# A nanobody against the cadherin domain of mouse Cadherin-13

A tyrosine stands out on one β-sheet of mouse Cadherin-13, the target of this nanobody. Beside it lie a leucine and an isoleucine, bordered by polar and charged side chains and a loop with adjacent prolines.

Target: YPDPMMVTKQENISVGSVLLTVNATDPDSLQHQTIRYSIYKDPAGWLSINPINGTVDTTAVLDRESPFVHNSVYTALFLAIDSGNPPATGTGTLLITLEDINDNAPVI

Starting nanobody: QVQLQESGGGLVQPGGSLRLSCAASGDIDDFILLGWYRQSPGKQRELVATIYFDGVIEHVYSVKGRFTISRENAKNAWYLQMNSLKPEDTGVYYCHALELYGRNSWGQGTQVTVSS

The two are predicted to dock like this:
């Protein structure tokens, strides 16, 4: 299952912004394969994942000063669950590095 | 490894009800799927109902509206309420769990027989 997925974002990006798309495969299945994605641990409740395509969106404004952020990194876990009988699961880690708000863009 | 034990099976008339229980030997808070499967003689074991860690529930079409899966994490248990039972529901029912890192656990099975 997938290696840690990493992305760097400004901490105040809009709610509903796409962060990344995760991907998983089931190398053991001989059956028609369907993967269902779910967020397993999201301590601050900031994230949503599309169960079909693995696209991760924000559901809240990200905050670098949150007690859930450590060394500017927010860590979440996601699952990829296949359609086997019995089903199999893979666990992936999301590492989201949050940059300070860049509000110093040149203004004349 | 967590051990699972079913109870509540038995003989019942068509239209009747049974409640199956699965007791786990350990904490189920981190389990990804809790489920019930059934097997008729000469057939493969089939999914009956599953509850996901996030509360999403799936049923096989033939039991939708008649069977209800539920969980009690504090008791390390989950249940299958079976209503309006039909002869085709006859089989051995197994509880199933999928753990966070992929381990599947199965009970020993409990017989459900629906006959007049």
């Amino acid at each position: 299952y997938p290696d840690p997925m990493m992305v760097t974002k400004q901490e105040n990006i809009s709610v509903g912004s796409v962060l990344l798309t995760v991907n998983a495969t089931d190398p053991d299945s001989l059956q028609h394969q369907t993967i269902r994605y779910s967020i397993y641990k999201d301590p601050a409740g900031w994230l949503s994942i599309n169960p079909i395509n693995g696209t991760v969106d924000t559901t809240a404004v990200l905050d670098r000063e949150s007690p859930f952020v450590h060394n500017s990194v927010y860590t979440a876990l996601f699952l990829a669950i296949d359609s086997g009988n019995p089903p199999a699961t893979g666990t992936g880690t999301l590492l989201i590095t949050l940059e300070d708000i860049n509000d110093n863009a040149p203004v004349i | 490894q967590v051990q699972l034990q079913e109870s509540g099976g038995g003989l019942v008339q068509p239209g009747g009800s049974l409640r199956l229980s699965c007791a786990a030997s350990g904490d189920i808070d981190d389990f990804i799927l809790l489920g019930w499967y059934r097997q008729s003689p000469g057939k493969q074991r089939e999914l009956v109902a599953t509850i996901y860690f996030d509360g999403v529930i799936e049923h096989v079409y033939s039991v939708k509206g008649r069977f209800t899966i539920s969980r009690e994490n504090a008791k390390n248990a989950w249940y299958l309420q079976m209503n309006s039972l039909k002869p085709e529901d006859t089989g051995v029912y197994y509880c199933h769990a999928l753990e966070l890192y992929g381990r599947n656990s199965w009970g020993q099975g409990t017989q459900v027989t629906v006959s007049s």

Every structure and binding outcome here was predicted from a modeled interface, and none was measured. Residues are numbered sequentially along each chain, without an antibody numbering scheme. All mutations were in the nanobody, and each variant was built on the running best and compared with it.

## The CDRs across the sheet

The first variant had lysine in place of Tyr52, a CDR2 residue that rested on the target's Arg36 and Ile81. It was predicted to be deleterious, and no reliable bound arrangement emerged. A positive charge probably sat poorly between an arginine and a hydrophobic side chain.

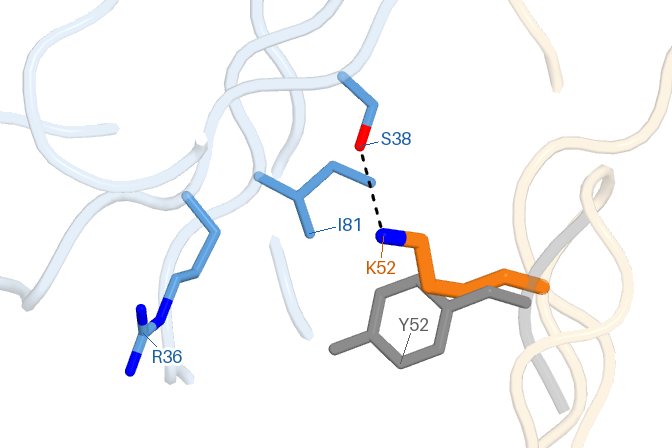
Lysine in place of Tyr52 near Arg36, Ser38 and Ile81, with the old side chain gray, the new one orange and target residues blue. Dashes in these pictures mark polar contacts in a single prediction; the text goes by what most predictions agree on, which may be fewer bonds.

Arginine in place of Leu33 altered a CDR1 side chain that lay against the target's Pro87. This was expected to hurt, and the complex could not be modeled with confidence. A proline ring offers little to compensate a long, charged group.

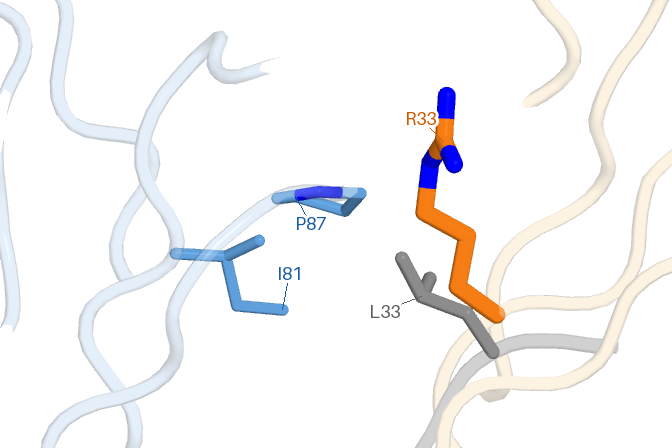
Arginine in place of Leu33, with target Ile81 and Pro87.

In CDR3, Leu100 leaned on the target's Tyr40 and hydrogen-bonded through its backbone to target Thr91. Phenylalanine in its place was predicted to be deleterious. The docking became uncertain, perhaps because a rigid ring fitted less easily beside the tyrosine.

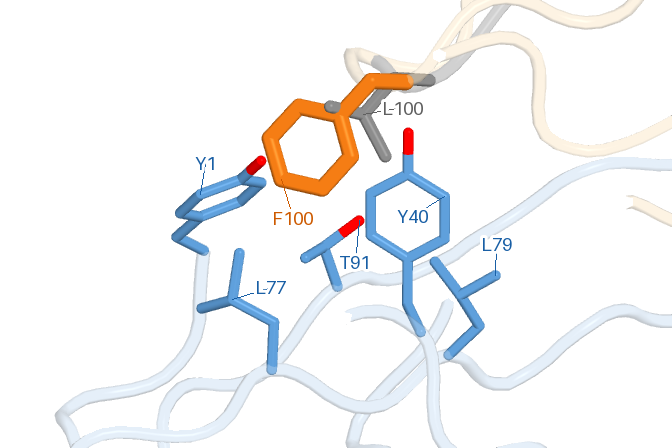
Phenylalanine in place of Leu100, with target Tyr1, Tyr40, Leu77, Leu79 and Thr91.

Serine in place of Asp54 changed a CDR2 residue that only grazed the target's Arg36 and Ser38. The mutation was expected to hurt and left no dependable model. Such faint contacts explained little, although attraction between the aspartate and the arginine may have mattered.

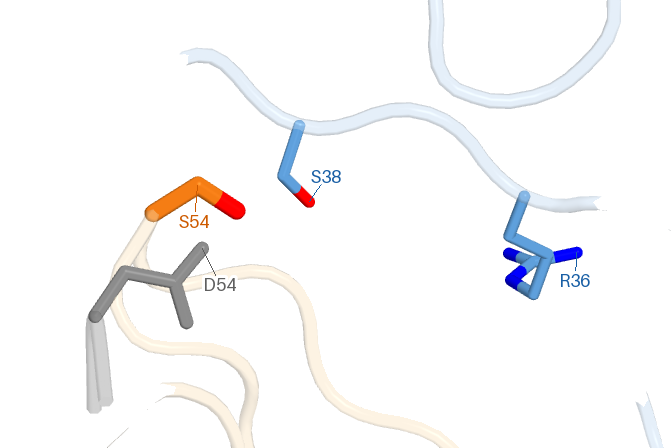
Serine in place of Asp54, with target Arg36 and Ser38.

Arginine in place of Leu100 again changed the residue meeting target Tyr40 and Thr91. The prediction was deleterious, with no trustworthy placement of the nanobody. This largely hydrophobic spot may have suited a compact aliphatic group better than a long cation.

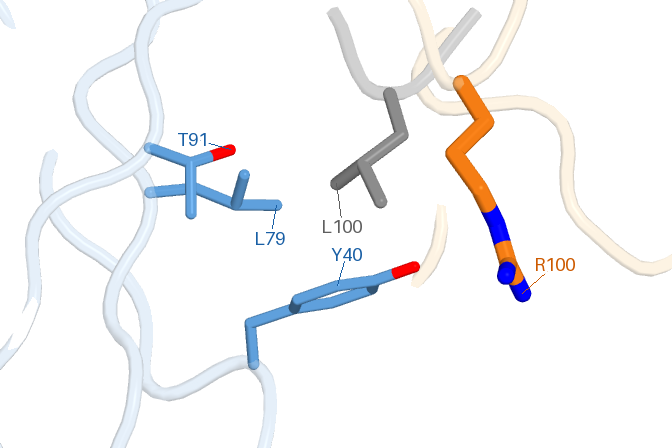
Arginine in place of Leu100, with target Tyr40, Leu79 and Thr91.

The next variant combined methionine in place of His96, which touched target Pro87, with isoleucine in place of Leu100, beside target Tyr40. Together they were expected to hurt. No convincing complex formed, and the effects of the two mutations could not be separated.

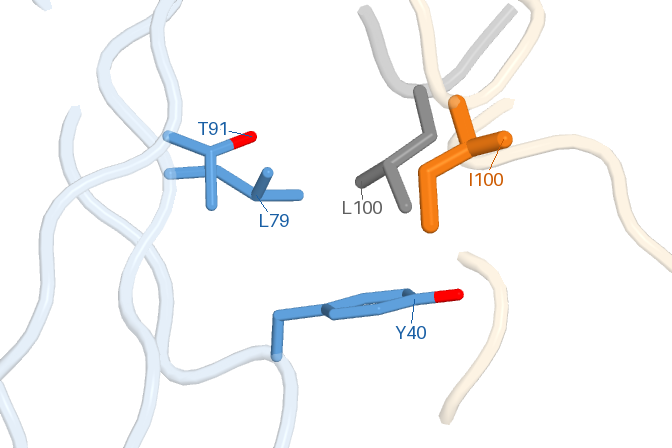
Isoleucine in place of Leu100, with target Tyr40, Leu79 and Thr91.

Phenylalanine in place of Leu33 enlarged the hydrophobic group facing target Pro87. This was predicted to be deleterious, and the binding geometry was left unresolved. Since both arginine and phenylalanine exceeded leucine in size, limited room was a plausible common cause.

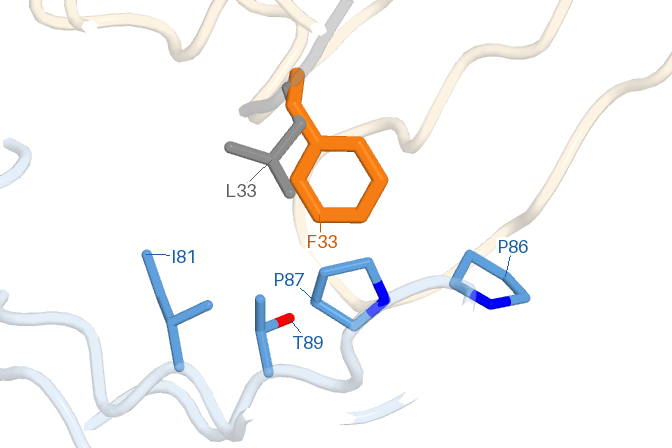
Phenylalanine in place of Leu33, with target Ile81, Pro86, Pro87 and Thr89.

## CDR3 along the proline loop and its adjoining strand

Gly102 of CDR3 made only glancing contact with the target's Thr89. Asparagine in its place was expected to help, and this variant became the running best. The new amide hydrogen-bonded to both the backbone and the side chain of that threonine, probably anchoring the loop as glycine could not.

The wider interface shifted too. Nanobody Asp30 gained a salt bridge to target Lys41, Asp54 a hydrogen bond to target Ser38, and Tyr37 a contact with target Pro86. Meanwhile, nanobody Ile32, Arg45 and His96 lost their hold on target Ile81, Asn85 and Pro87, respectively.

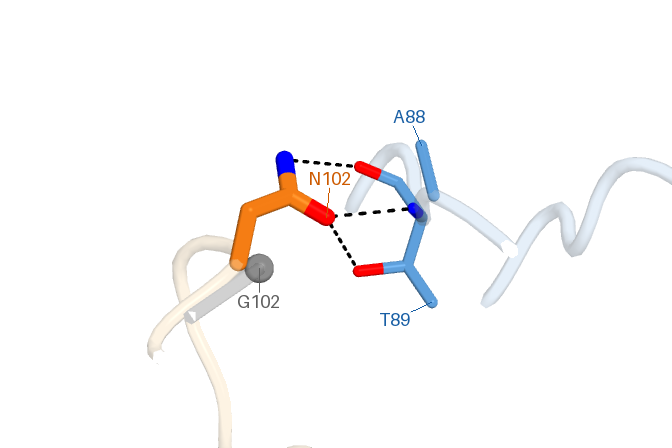
Asparagine in place of Gly102, with target Ala88 and Thr89.

Histidine in place of Asn104 changed a CDR3 residue that by then just brushed target Pro86. It was predicted to be deleterious. The ring settled against the proline, but nanobody Asp54 lost its hydrogen bond to target Ser38, suggesting that the local gain came at a cost elsewhere.

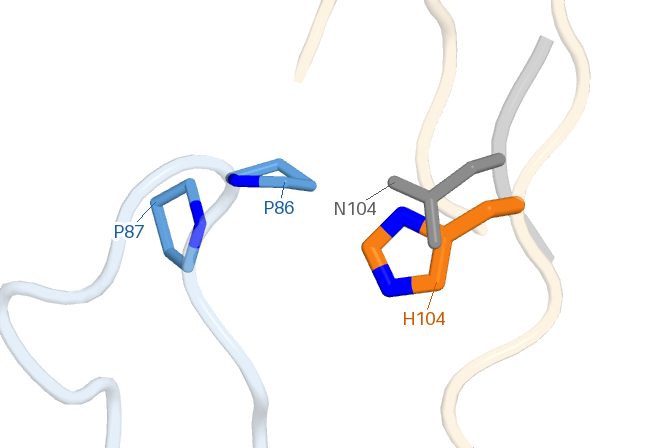
Histidine in place of Asn104, with target Pro86 and Pro87.

## CDR1 and CDR2 on the sheet

Phenylalanine in place of Tyr52, which lay on target Ile81, was paired with histidine in place of Asn104, near target Pro86. The pair was expected to hurt. Phe52 reached target Arg36 as well as Ile81, His104 met the proline, and nanobody Arg45 regained its backbone bond to target Asn85. However, hydrogen bonds from Asp54 to target Ser38 and from Asn102 to target Thr89 were lost. Histidine had already been unfavorable alone, so this said little about phenylalanine.

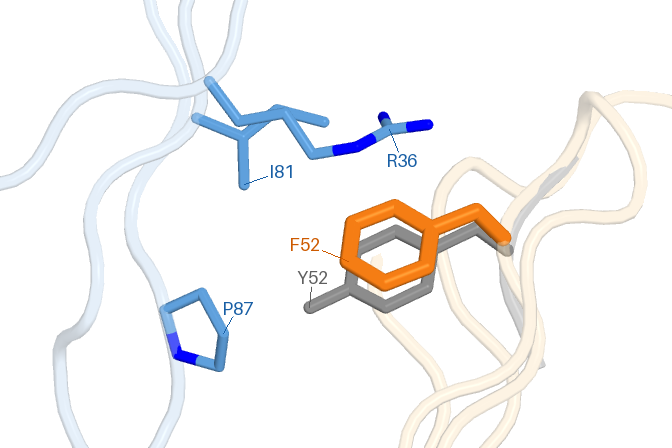
Phenylalanine in place of Tyr52, with target Arg36, Ile81 and Pro87.

Asp30 of CDR1 had a salt bridge to target Lys41 and a backbone hydrogen bond to target Tyr40. Proline in its place was predicted to be strongly deleterious, and no credible complex remained. Proline has neither a charge nor a backbone NH, and it restricts loop shape, so it probably undermined both interactions.

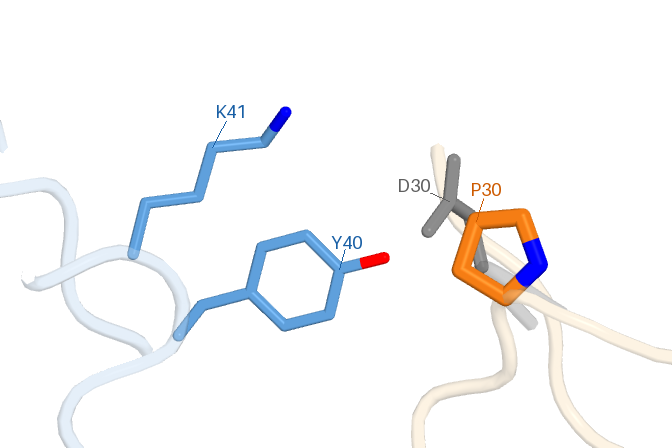
Proline in place of Asp30, with target Tyr40 and Lys41.

Another variant carried alanine in place of Leu33, which touched target Pro87, and phenylalanine in place of Tyr52, which touched target Ile81. The combination was expected to help greatly and became the running best, retaining Asn102. Ala33 made no lasting target contact, while Phe52 spanned Ile81 and Pro87, and nanobody Leu98 also settled on that proline. Shrinking residue 33 may have let its neighbors close around the proline, although neither mutation was tested alone.

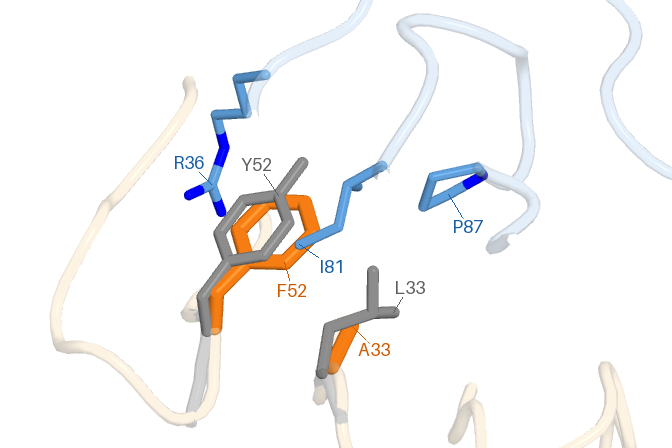
Phenylalanine in place of Tyr52 and alanine in place of Leu33, with target Arg36, Ile81 and Pro87.

## Around the target's Pro87 and Thr89

Phenylalanine in place of Leu98 enlarged a CDR3 residue resting on target Pro87. The predicted effect was strongly deleterious. The ring extended to target Ala88 and Thr89, and nanobody Glu58 gained a hydrogen bond to target Ser83. Yet Tyr37 and His96 came away from target Pro86, and Asn102 from target Ala88. The extra bulk seemed to displace its neighbors.

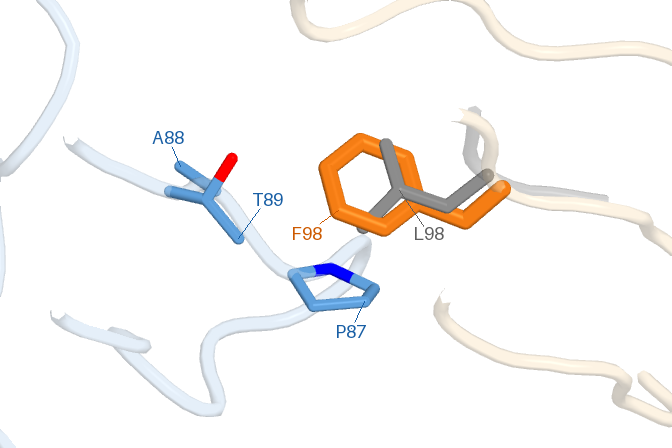
Phenylalanine in place of Leu98, with target Pro87, Ala88 and Thr89.

Arginine in place of Phe52 changed the side chain spanning target Ile81 and Pro87. It was expected to hurt badly, and the nanobody could not be placed reliably. As with lysine earlier, the likely problem was a cation on a hydrophobic patch near target Arg36.

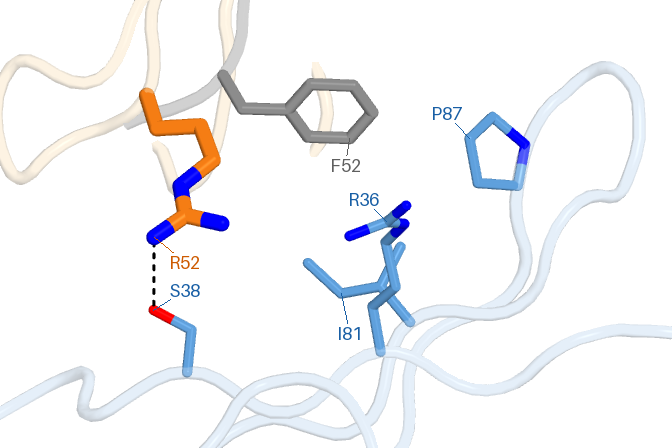
Arginine in place of Phe52, with target Arg36, Ser38, Ile81 and Pro87.

Threonine in place of Ile57, which had no persistent target contact, came with aspartate in place of Asn102, which touched target Ala88 and hydrogen-bonded to target Ser29 and Thr89. This variant was predicted to be strongly deleterious. Thr57 stayed clear of the target, Asp102 merely skimmed Thr89, and nanobody Tyr37, His96 and Trp106 lost contacts with target Asn85 or Pro86. Aspartate lacks the amide's hydrogen-bond donor, which could explain the loss, though a contribution from Thr57 was not excluded.

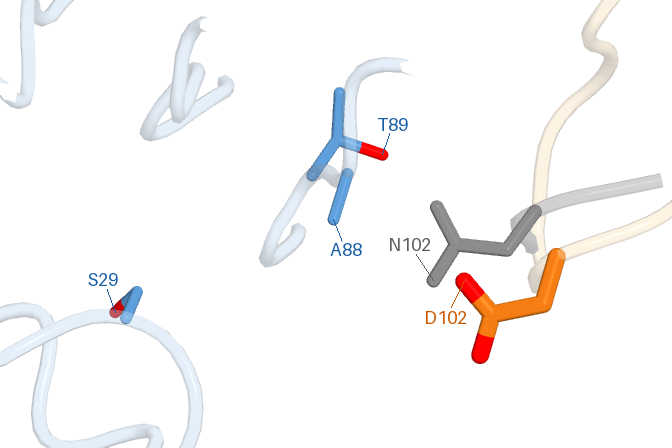
Aspartate in place of Asn102, with target Ser29, Ala88 and Thr89.

Tyrosine in place of Phe52, on target Ile81 and Pro87, was combined with isoleucine in place of Leu100, on target Tyr40. The result was predicted to be neutral, and the running best was kept. Tyr52 held the same contacts, and Ile100 added target Thr91. Both conservative mutations appeared tolerable here, unless their effects canceled.

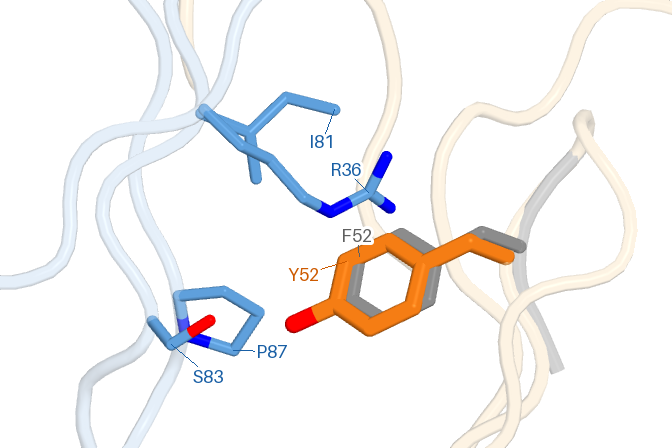
Tyrosine in place of Phe52, with target Arg36, Ile81, Ser83 and Pro87.

Isoleucine in place of Leu100, beside target Tyr40, was next joined by threonine in place of Asn102, the partner of target Ser29, Ala88 and Thr89. This pair was expected to hurt substantially. Ile100 again added target Thr91. Thr102 kept Ala88 and the bond to the Thr89 backbone but lost the bonds to the Ser29 and Thr89 side chains. Threonine's shorter reach was a plausible explanation, although it was never tested alone.

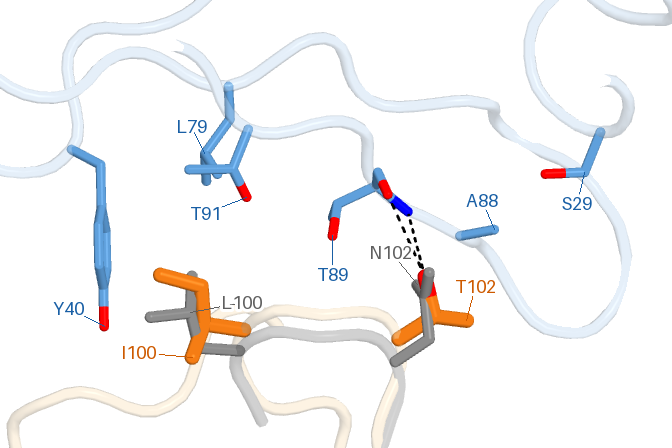
Threonine in place of Asn102 and isoleucine in place of Leu100, with target Ser29, Tyr40, Leu79, Ala88, Thr89 and Thr91.

## The rim at the target's Pro86 and Arg36

His96 of CDR3 now lay against target Pro86, and lysine in its place was predicted to be deleterious. The lysine scarcely reached the proline, and nanobody Tyr37 and Trp106 lost target Asn85 and Pro86, respectively, although Glu58 gained a hydrogen bond to target Ser83. A flat ring probably supported this cluster better than a flexible, charged chain.

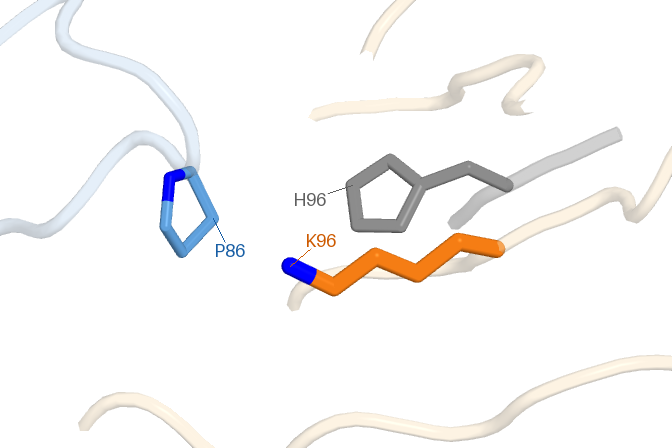
Lysine in place of His96, with target Pro86.

Serine in place of Asp54 was tried again, with the aspartate now forming a salt bridge to target Arg36 and a hydrogen bond to target Ser38. It was expected to hurt severely. Ser54 retained only a faint contact with Ser38, and nanobody Val56 slipped off Arg36. Nanobody Glu58 took up a salt bridge to that arginine, apparently without compensating. The penalty exceeded the earlier one, consistent with the aspartate having become more engaged.

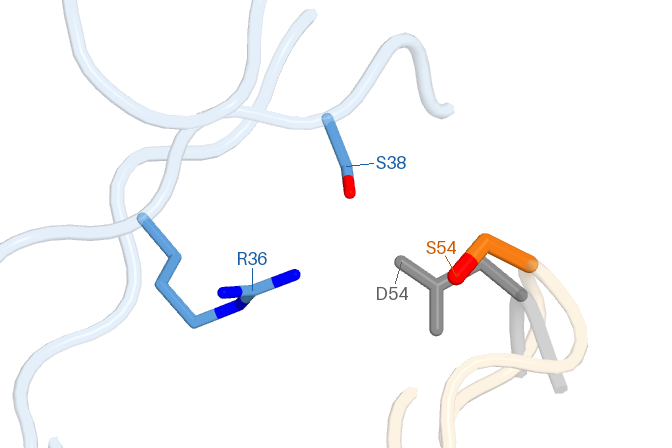
Serine in place of Asp54, with target Arg36 and Ser38.

## The complex as a whole

The best design carried alanine in place of Leu33, phenylalanine in place of Tyr52 and asparagine in place of Gly102. It was predicted to bind far better than the starting nanobody, with moderate confidence in the modeled interface.

Final nanobody: QVQLQESGGGLVQPGGSLRLSCAASGDIDDFIALGWYRQSPGKQRELVATIFFDGVIEHVYSVKGRFTISRENAKNAWYLQMNSLKPEDTGVYYCHALELYNRNSWGQGTQVTVSS

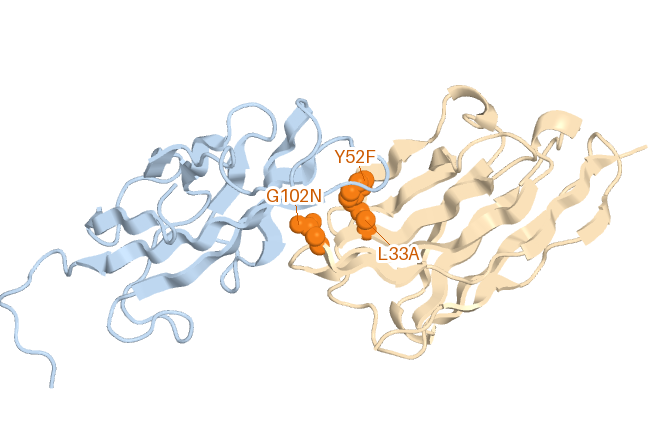
The final complex, with the target pale blue, the nanobody pale orange and the side chains that differ from the start as orange spheres.

The predictions favored a hydrophobic center with polar anchors at its edges. The target's Tyr40 and Leu79 were covered by nanobody Ile32 and Phe53, neither of which was varied, with leucine or perhaps isoleucine at 100 also meeting the tyrosine. Target Ile81 and Pro87 suited an aromatic ring at nanobody position 52 and leucine at 98, alongside a small residue at 33. Target Pro86 was held by the nanobody's Tyr37, His96 and Trp106.

At the edges, the models favored aspartate at nanobody position 30 for target Lys41, aspartate at 54 for target Arg36 and Ser38, and asparagine at 102 for target Ser29 and Thr89. They disfavored positive charges at nanobody positions 33, 52, 96 and 100, phenylalanine at 33, 98 and 100, proline at 30 and histidine at 104. Added packing was not expected to help when it cost the surrounding contacts and hydrogen bonds.